Nanobody variants against the Peptidase propeptide and YPEB domain-containing protein

Target sequence: MVTLRISAVLFATALALSGTGTALAQGCLSPGEARQAVQNGEAISLSQVRGNLPGDVVSAQLCHGGGGLVYVVNVLGAGGKVERLQIDARSGAIAGR

Starting nanobody, numbered sequentially along the chain: EVQLVESGGGLVQAGGSLRLSCAASGFTFSDSGMDWYRQAPGKQRVVVASIEKDGTTDYSNSVKGRFTISRDNAKNTVYLQMNSLKPEDTAVYYCAAQVFNSITGILYFYWGQGTQVTVSS

The two are predicted to dock like this:
Amino acid sequence: MVTLRISAVLFATALALSGTGTALAQGCLSPGEARQAVQNGEAISLSQVRGNLPGDVVSAQLCHGGGGLVYVVNVLGAGGKVERLQIDARSGAIAGR
Amino acid sequence: EVQLVESGGGLVQAGGSLRLSCAASGFTFSDSGMDWYRQAPGKQRVVVASIEKDGTTDYSNSVKGRFTISRDNAKNTVYLQMNSLKPEDTAVYYCAAQVFNSITGILYFYWGQGTQVTVSS
């Protein structure tokens, strides 16, 4: 009887790795790093990104994604619901949700 | 807390000019980016001009060359000089602040209540 408690710990560790938030939270940029990425041409400015969004930006953060920098933004859409969007920081295209 | 108060709106004839002001309080103004948004009747609110803490500016294509955003950190005020106004510039104009929260690592956006600009033909 060795056991399921050890398996349960491994189960919890695996859940921590499934990481919807952790995949996006791995290497979000500080404000200084984000400004520098824009200055260096590694990201378009947030103002340019906002021109293509379907609502009012409530919050934003620049993060490393699987294919480069992404903006993680929360927008207030029509009907008053906040939606989270991932925006490719070089193209300004919606890359995911 | 964060307060943004727009002023300088009004009625103006096409080809005219207006200067909007936004007085800010409740955050460290010199560390924040500032924006002007507008909302035309029946449309969603869109950004038209932005100014970073270092003074770097950006404009929507519809206002480039006609509008100028500026800031005065000593007065905690951001301005929008609007020249060569057109009827399609008619909107409520909102000042916005980009306020960084160092604890969460998130940039939060705050808006004022807006000032009406009406451009008659």

All structures and binding outcomes here were computed rather than measured.

1. With Phe100→Gly, the binder was predicted to grip the target about as well as before. The ring in CDR3 had rested against target Pro31, whereas glycine made no lasting contact. The backbone hydrogen bond from binder Gly105 to target Gln61 also disappeared. Neither contact seemed essential here, and the starting design remained the parent.

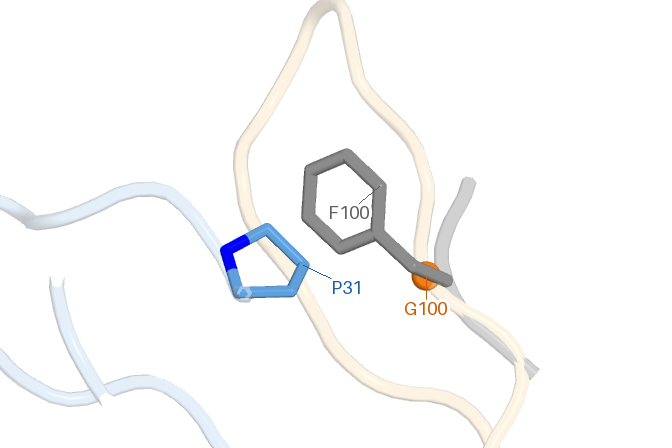
Phe100→Gly near target Pro31, with the old side chain gray, the new one orange and target residues blue. Throughout, dashed lines are the polar contacts of just the one model drawn; some don't hold up in repeat predictions, and the text doesn't count them.

2. Model output for Gly105→Asn/Tyr110→Phe: improved binding. In CDR3, Asn105 hydrogen-bonded to the backbone of target Cys28, replacing glycine's backbone bond to target Gln61. Binder position 110 made no stable contact with either side chain, and binder Phe109 lost its packing against target Ser59. The new hydrogen bond may have helped, but the substitutions were not tested separately. Both were carried forward.

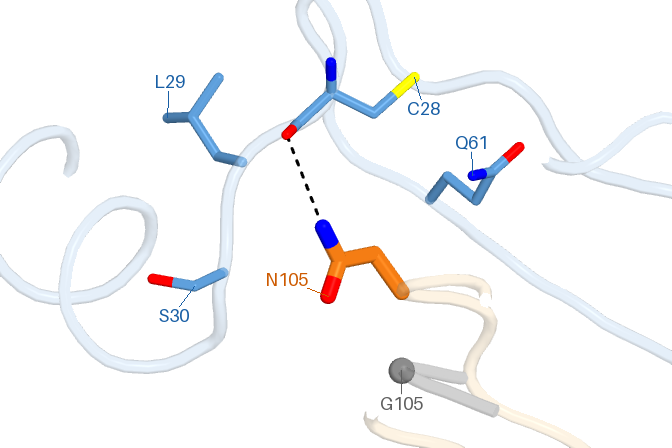
Gly105→Asn with target Cys28, Leu29, Ser30 and Gln61.

3. On this prediction, Gln98→Asn made binding much weaker. Gln98 in CDR3 had only grazed target Arg50, yet shortening it by one methylene left the binder without a reliable placement. So slight a contact did not explain the loss. The parent was kept.

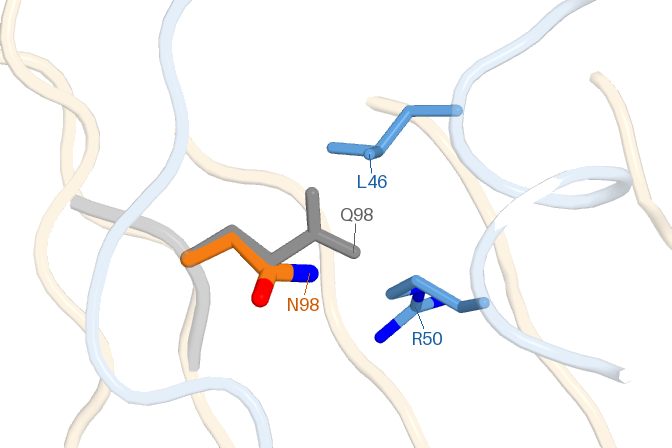
Gln98→Asn laid onto the parent's pose, with target Leu46 and Arg50.

4. Looked at Tyr108→Val. Predicted call: reduced binding. This CDR3 tyrosine had lain against Ser59 in a target strand, and the valine design could not be positioned with confidence. A small branched side chain probably could not cover the strand as the flat ring had. Tyrosine stayed.

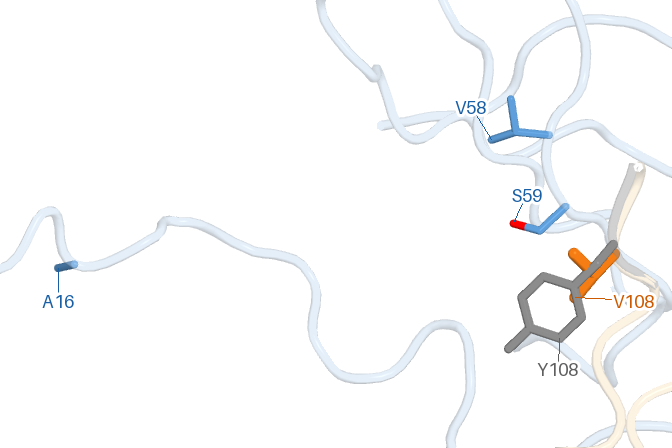
Tyr108→Val with target Ala16, Val58 and Ser59.

5. Asn105→Leu rendered the nanobody a stronger binder in the model. Leucine gave up the hydrogen bond to the backbone of target Cys28 and packed against that residue instead, while its own backbone bonded to target Gln61. This suggested that the target loop suited a nonpolar neighbour, although the binder's pose also moved. This design became the parent.

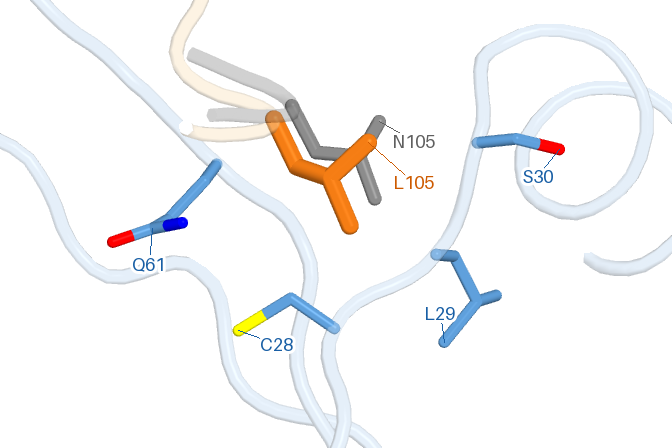
Asn105→Leu with target Cys28, Leu29, Ser30 and Gln61.

6. As a result of Leu107→Tyr, predicted affinity fell sharply. Leu107 in CDR3 had formed a main-chain hydrogen bond with the backbone of target Ala60, and with tyrosine no dependable complex emerged. Tyrosine has the same backbone groups, so its larger ring may have kept the chains from pairing. Leucine was retained.

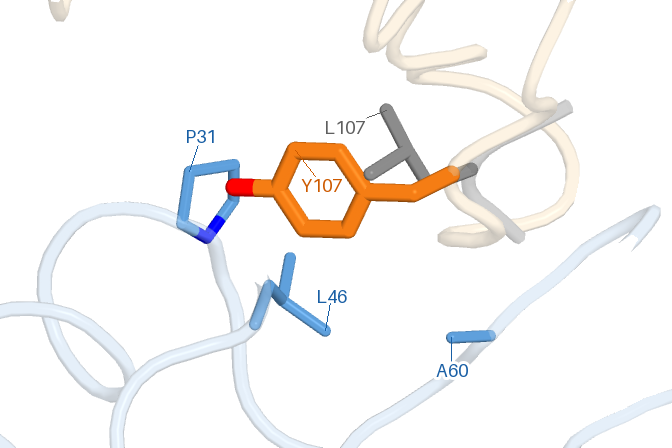
Leu107→Tyr with target Pro31, Leu46 and Ala60.

7. With Phe109→Lys, the binder was predicted to grip far worse. This CDR3 phenylalanine had packed against Leu46 and Arg50 in a target helix and Val57 and Val58 in a target strand, also pairing backbones with Val58. The lysine design had no well-defined pose. It likely sacrificed hydrophobic packing while bringing positive charge near target Arg50, and it was dropped.

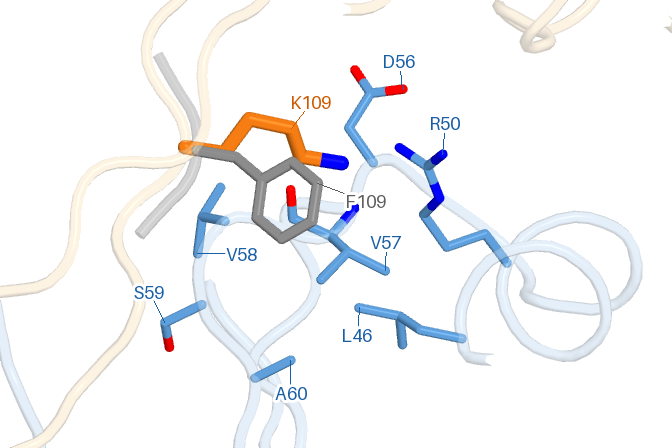
Phe109→Lys laid onto the parent's pose, with target Leu46, Arg50 and Asp56 through Ala60.

8. Model output for Leu107→Arg: severely impaired binding. The parent's backbone bond to target Ala60 gave way to an uncertain binding arrangement. Together with the tyrosine result, this suggested that the site had little tolerance for side chains larger and more polar than leucine. The parent stood.

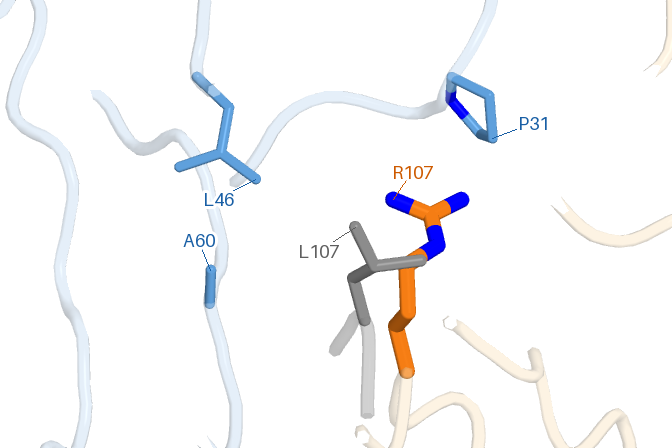
Leu107→Arg laid onto the parent's pose, with target Pro31, Leu46 and Ala60.

9. On this prediction, Ile106→Asp weakened binding greatly. Ile106 in CDR3 had packed against Gln61 on the target strand, while the aspartate design could not be placed reliably. Losing isoleucine's particular fit may have unsettled this stretch of the loop. The substitution was not kept.

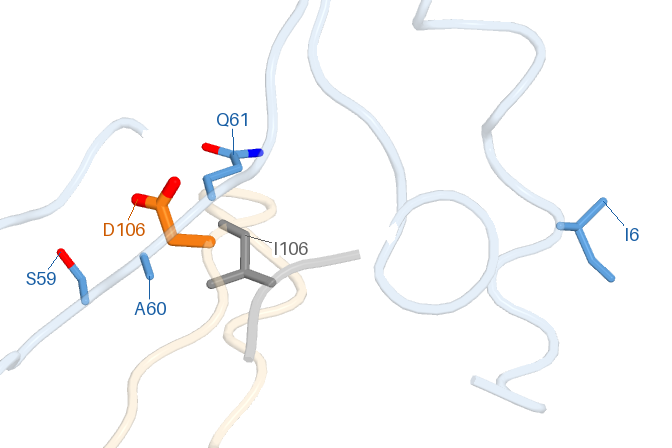
Ile106→Asp with target Ile6, Ser59, Ala60 and Gln61.

10. Looked at Gln98→Ala. Predicted call: greatly reduced binding. As with asparagine, no convincing complex formed, despite glutamine's marginal contact with target Arg50. Gln98 may have supported the shape of CDR3, though the interface contacts could not establish that. Glutamine stayed.

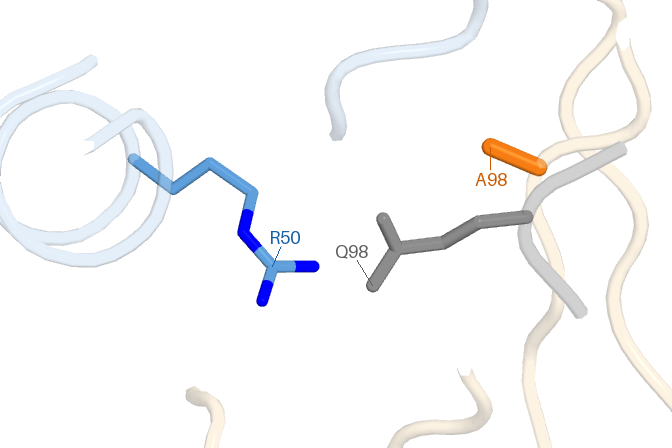
Gln98→Ala laid onto the parent's pose, with target Arg50.

11. Leu105→Trp/Ile106→Phe rendered the nanobody a weaker binder in the model. Trp105 extended leucine's contact with target Cys28 to Leu29 and Ser30 and kept the backbone bond to target Gln61. Phe106 touched target Ser59 and Ala60 as well as Gln61. These broader contacts did not account for the decline. The rings may have fitted awkwardly, but neither could be blamed alone, and the parent was kept.

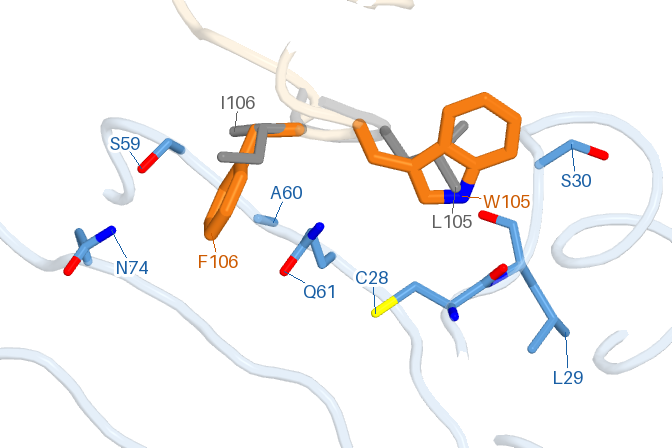
Leu105→Trp/Ile106→Phe with target Cys28 through Ser30, Ser59 through Gln61, and Asn74.

12. As a result of Leu105→Phe, computed affinity decreased. Phenylalanine reached target Leu29 as well as Cys28, but the backbone bond to target Gln61 was lost and the binder shifted. A rigid ring may have been harder to accommodate beside this loop than an aliphatic chain. The parent was unchanged.

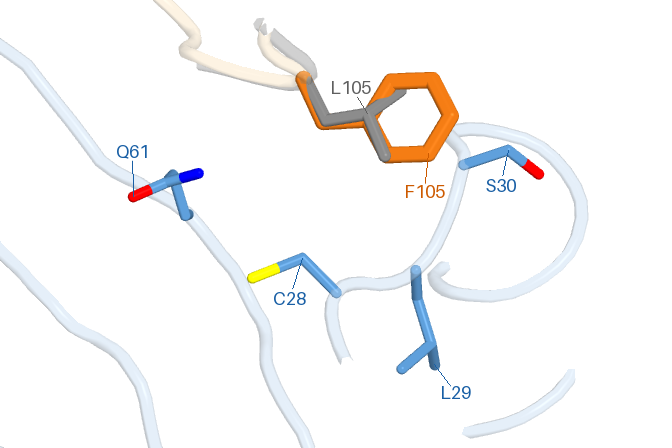
Leu105→Phe with target Cys28, Leu29, Ser30 and Gln61.

13. With Ser50→Lys, the modelled grip on the target was far worse. The binder's small CDR2 serine had hydrogen-bonded to target Arg50, and lysine left the pose unresolved. A long cationic side chain could not accept that bond and probably repelled or crowded the arginine. Serine was retained.

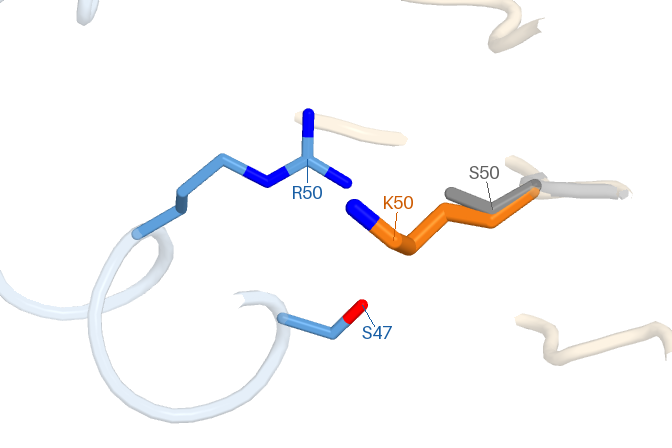
Ser50→Lys laid onto the parent's pose, with target Ser47 and Arg50.

14. Model output for Asp35→Gly/Thr104→Ile: much poorer binding. Asp35 in CDR1 had formed a salt bridge with target Arg50, while Thr104 in CDR3 had only brushed target Gln61. The new design had no trustworthy placement. Loss of the salt bridge seemed a plausible cause, but the two effects could not be separated. Neither substitution was kept.

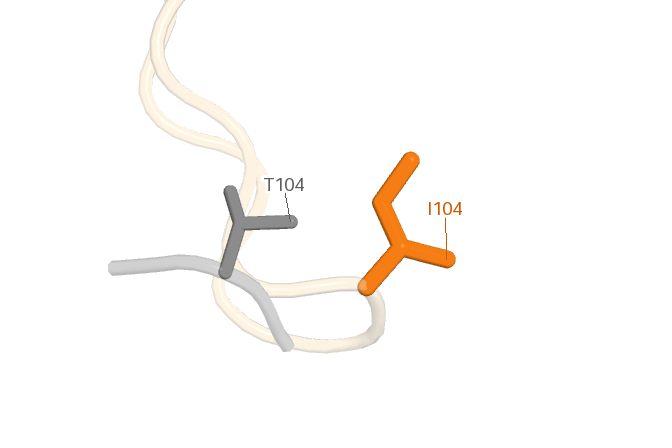
Thr104→Ile laid onto the parent's pose, with no target residue close enough to draw.

15. On this prediction, Ile106→Leu made binding much weaker. Isoleucine had rested on target Gln61, yet its isomer yielded no reliable complex. Hydrophobicity alone therefore seemed insufficient, and side-chain shape probably mattered, though that one contact did not explain so large a loss. Isoleucine stayed.

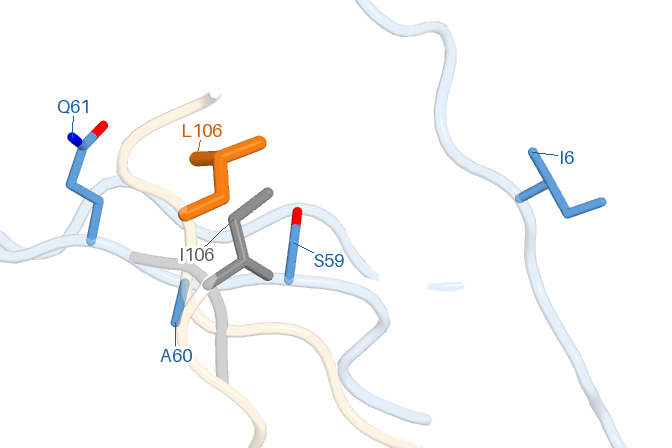
Ile106→Leu with target Ile6, Ser59, Ala60 and Gln61.

16. Looked at Leu105→Met. Predicted call: enhanced binding. Methionine added packing against target Leu29 and Ser30 while preserving the Cys28 contact and the backbone bond to target Gln61. Tryptophan had reached the same residues in design 11, so the advantage may have lain in how easily a slender, flexible chain followed the loop. This design became the parent.

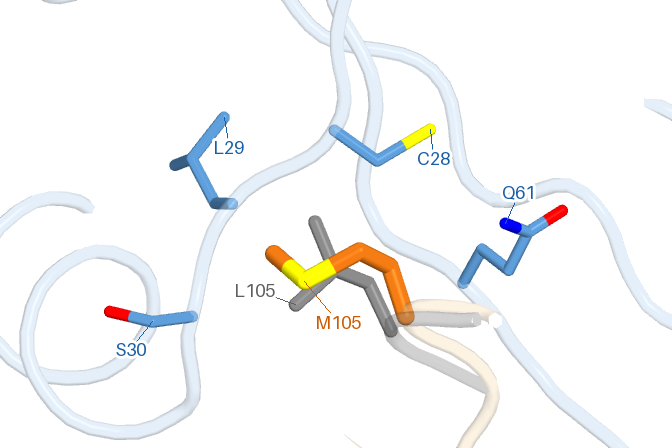
Leu105→Met with target Cys28, Leu29, Ser30 and Gln61.

17. Lys53→Asp rendered the nanobody a stronger binder in the prediction. The CDR2 lysine had made only glancing contact with Arg35 in a target helix, whereas aspartate formed a salt bridge with it. Reversing the charge probably turned a mild repulsion into an attraction. The substitution was kept.

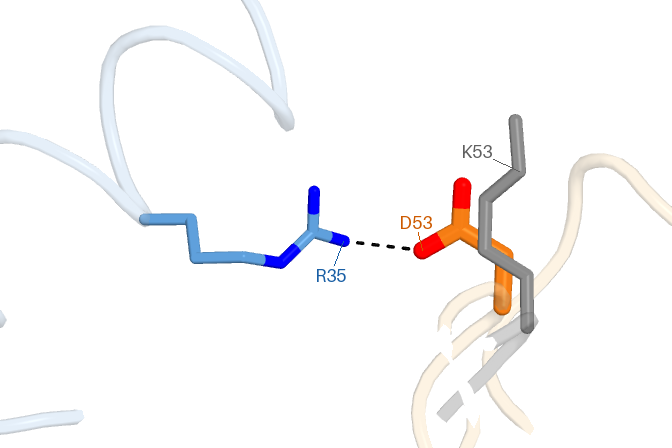
Lys53→Asp with target Arg35.

Design 17 was the best overall: EVQLVESGGGLVQAGGSLRLSCAASGFTFSDSGMDWYRQAPGKQRVVVASIEDDGTTDYSNSVKGRFTISRDNAKNTVYLQMNSLKPEDTAVYYCAAQVFNSITMILYFFWGQGTQVTVSS

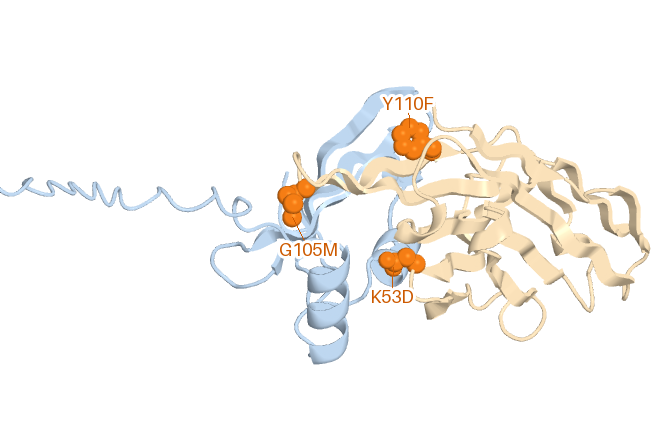
The whole final complex, with the target pale blue, the binder pale orange and side chains that differ from the start as orange spheres.

This design carried Lys53→Asp/Gly105→Met/Tyr110→Phe and was predicted to bind far better than the start, with a confidently modelled interface.

The predictions favored a CDR3 running along the target strand, with binder Leu107 and Phe109 pairing backbones with target Ala60 and Val58. On the binder, they preferred flexible, nonpolar methionine at 105, isoleucine at 106, leucine at 107 and aromatic rings at 108 and 109, along with glutamine at 98. The ring at binder position 100 appeared dispensable in the starting design.

They also favored acidic or hydrogen-bonding partners for the target's arginines. Binder Asp35, Tyr37 and Ser50 met target Arg50, and binder Glu52 and Asp53 met target Arg35. The binder's framework residues Gln44, Arg45 and Trp111 added contacts around target Leu53, Asp56 and Val58, but were never varied. The predictions argued against lysine near either target arginine and, within CDR3, against phenylalanine at 105, large polar side chains at 107, a shorter residue at 98, and even the conservative change to leucine at 106.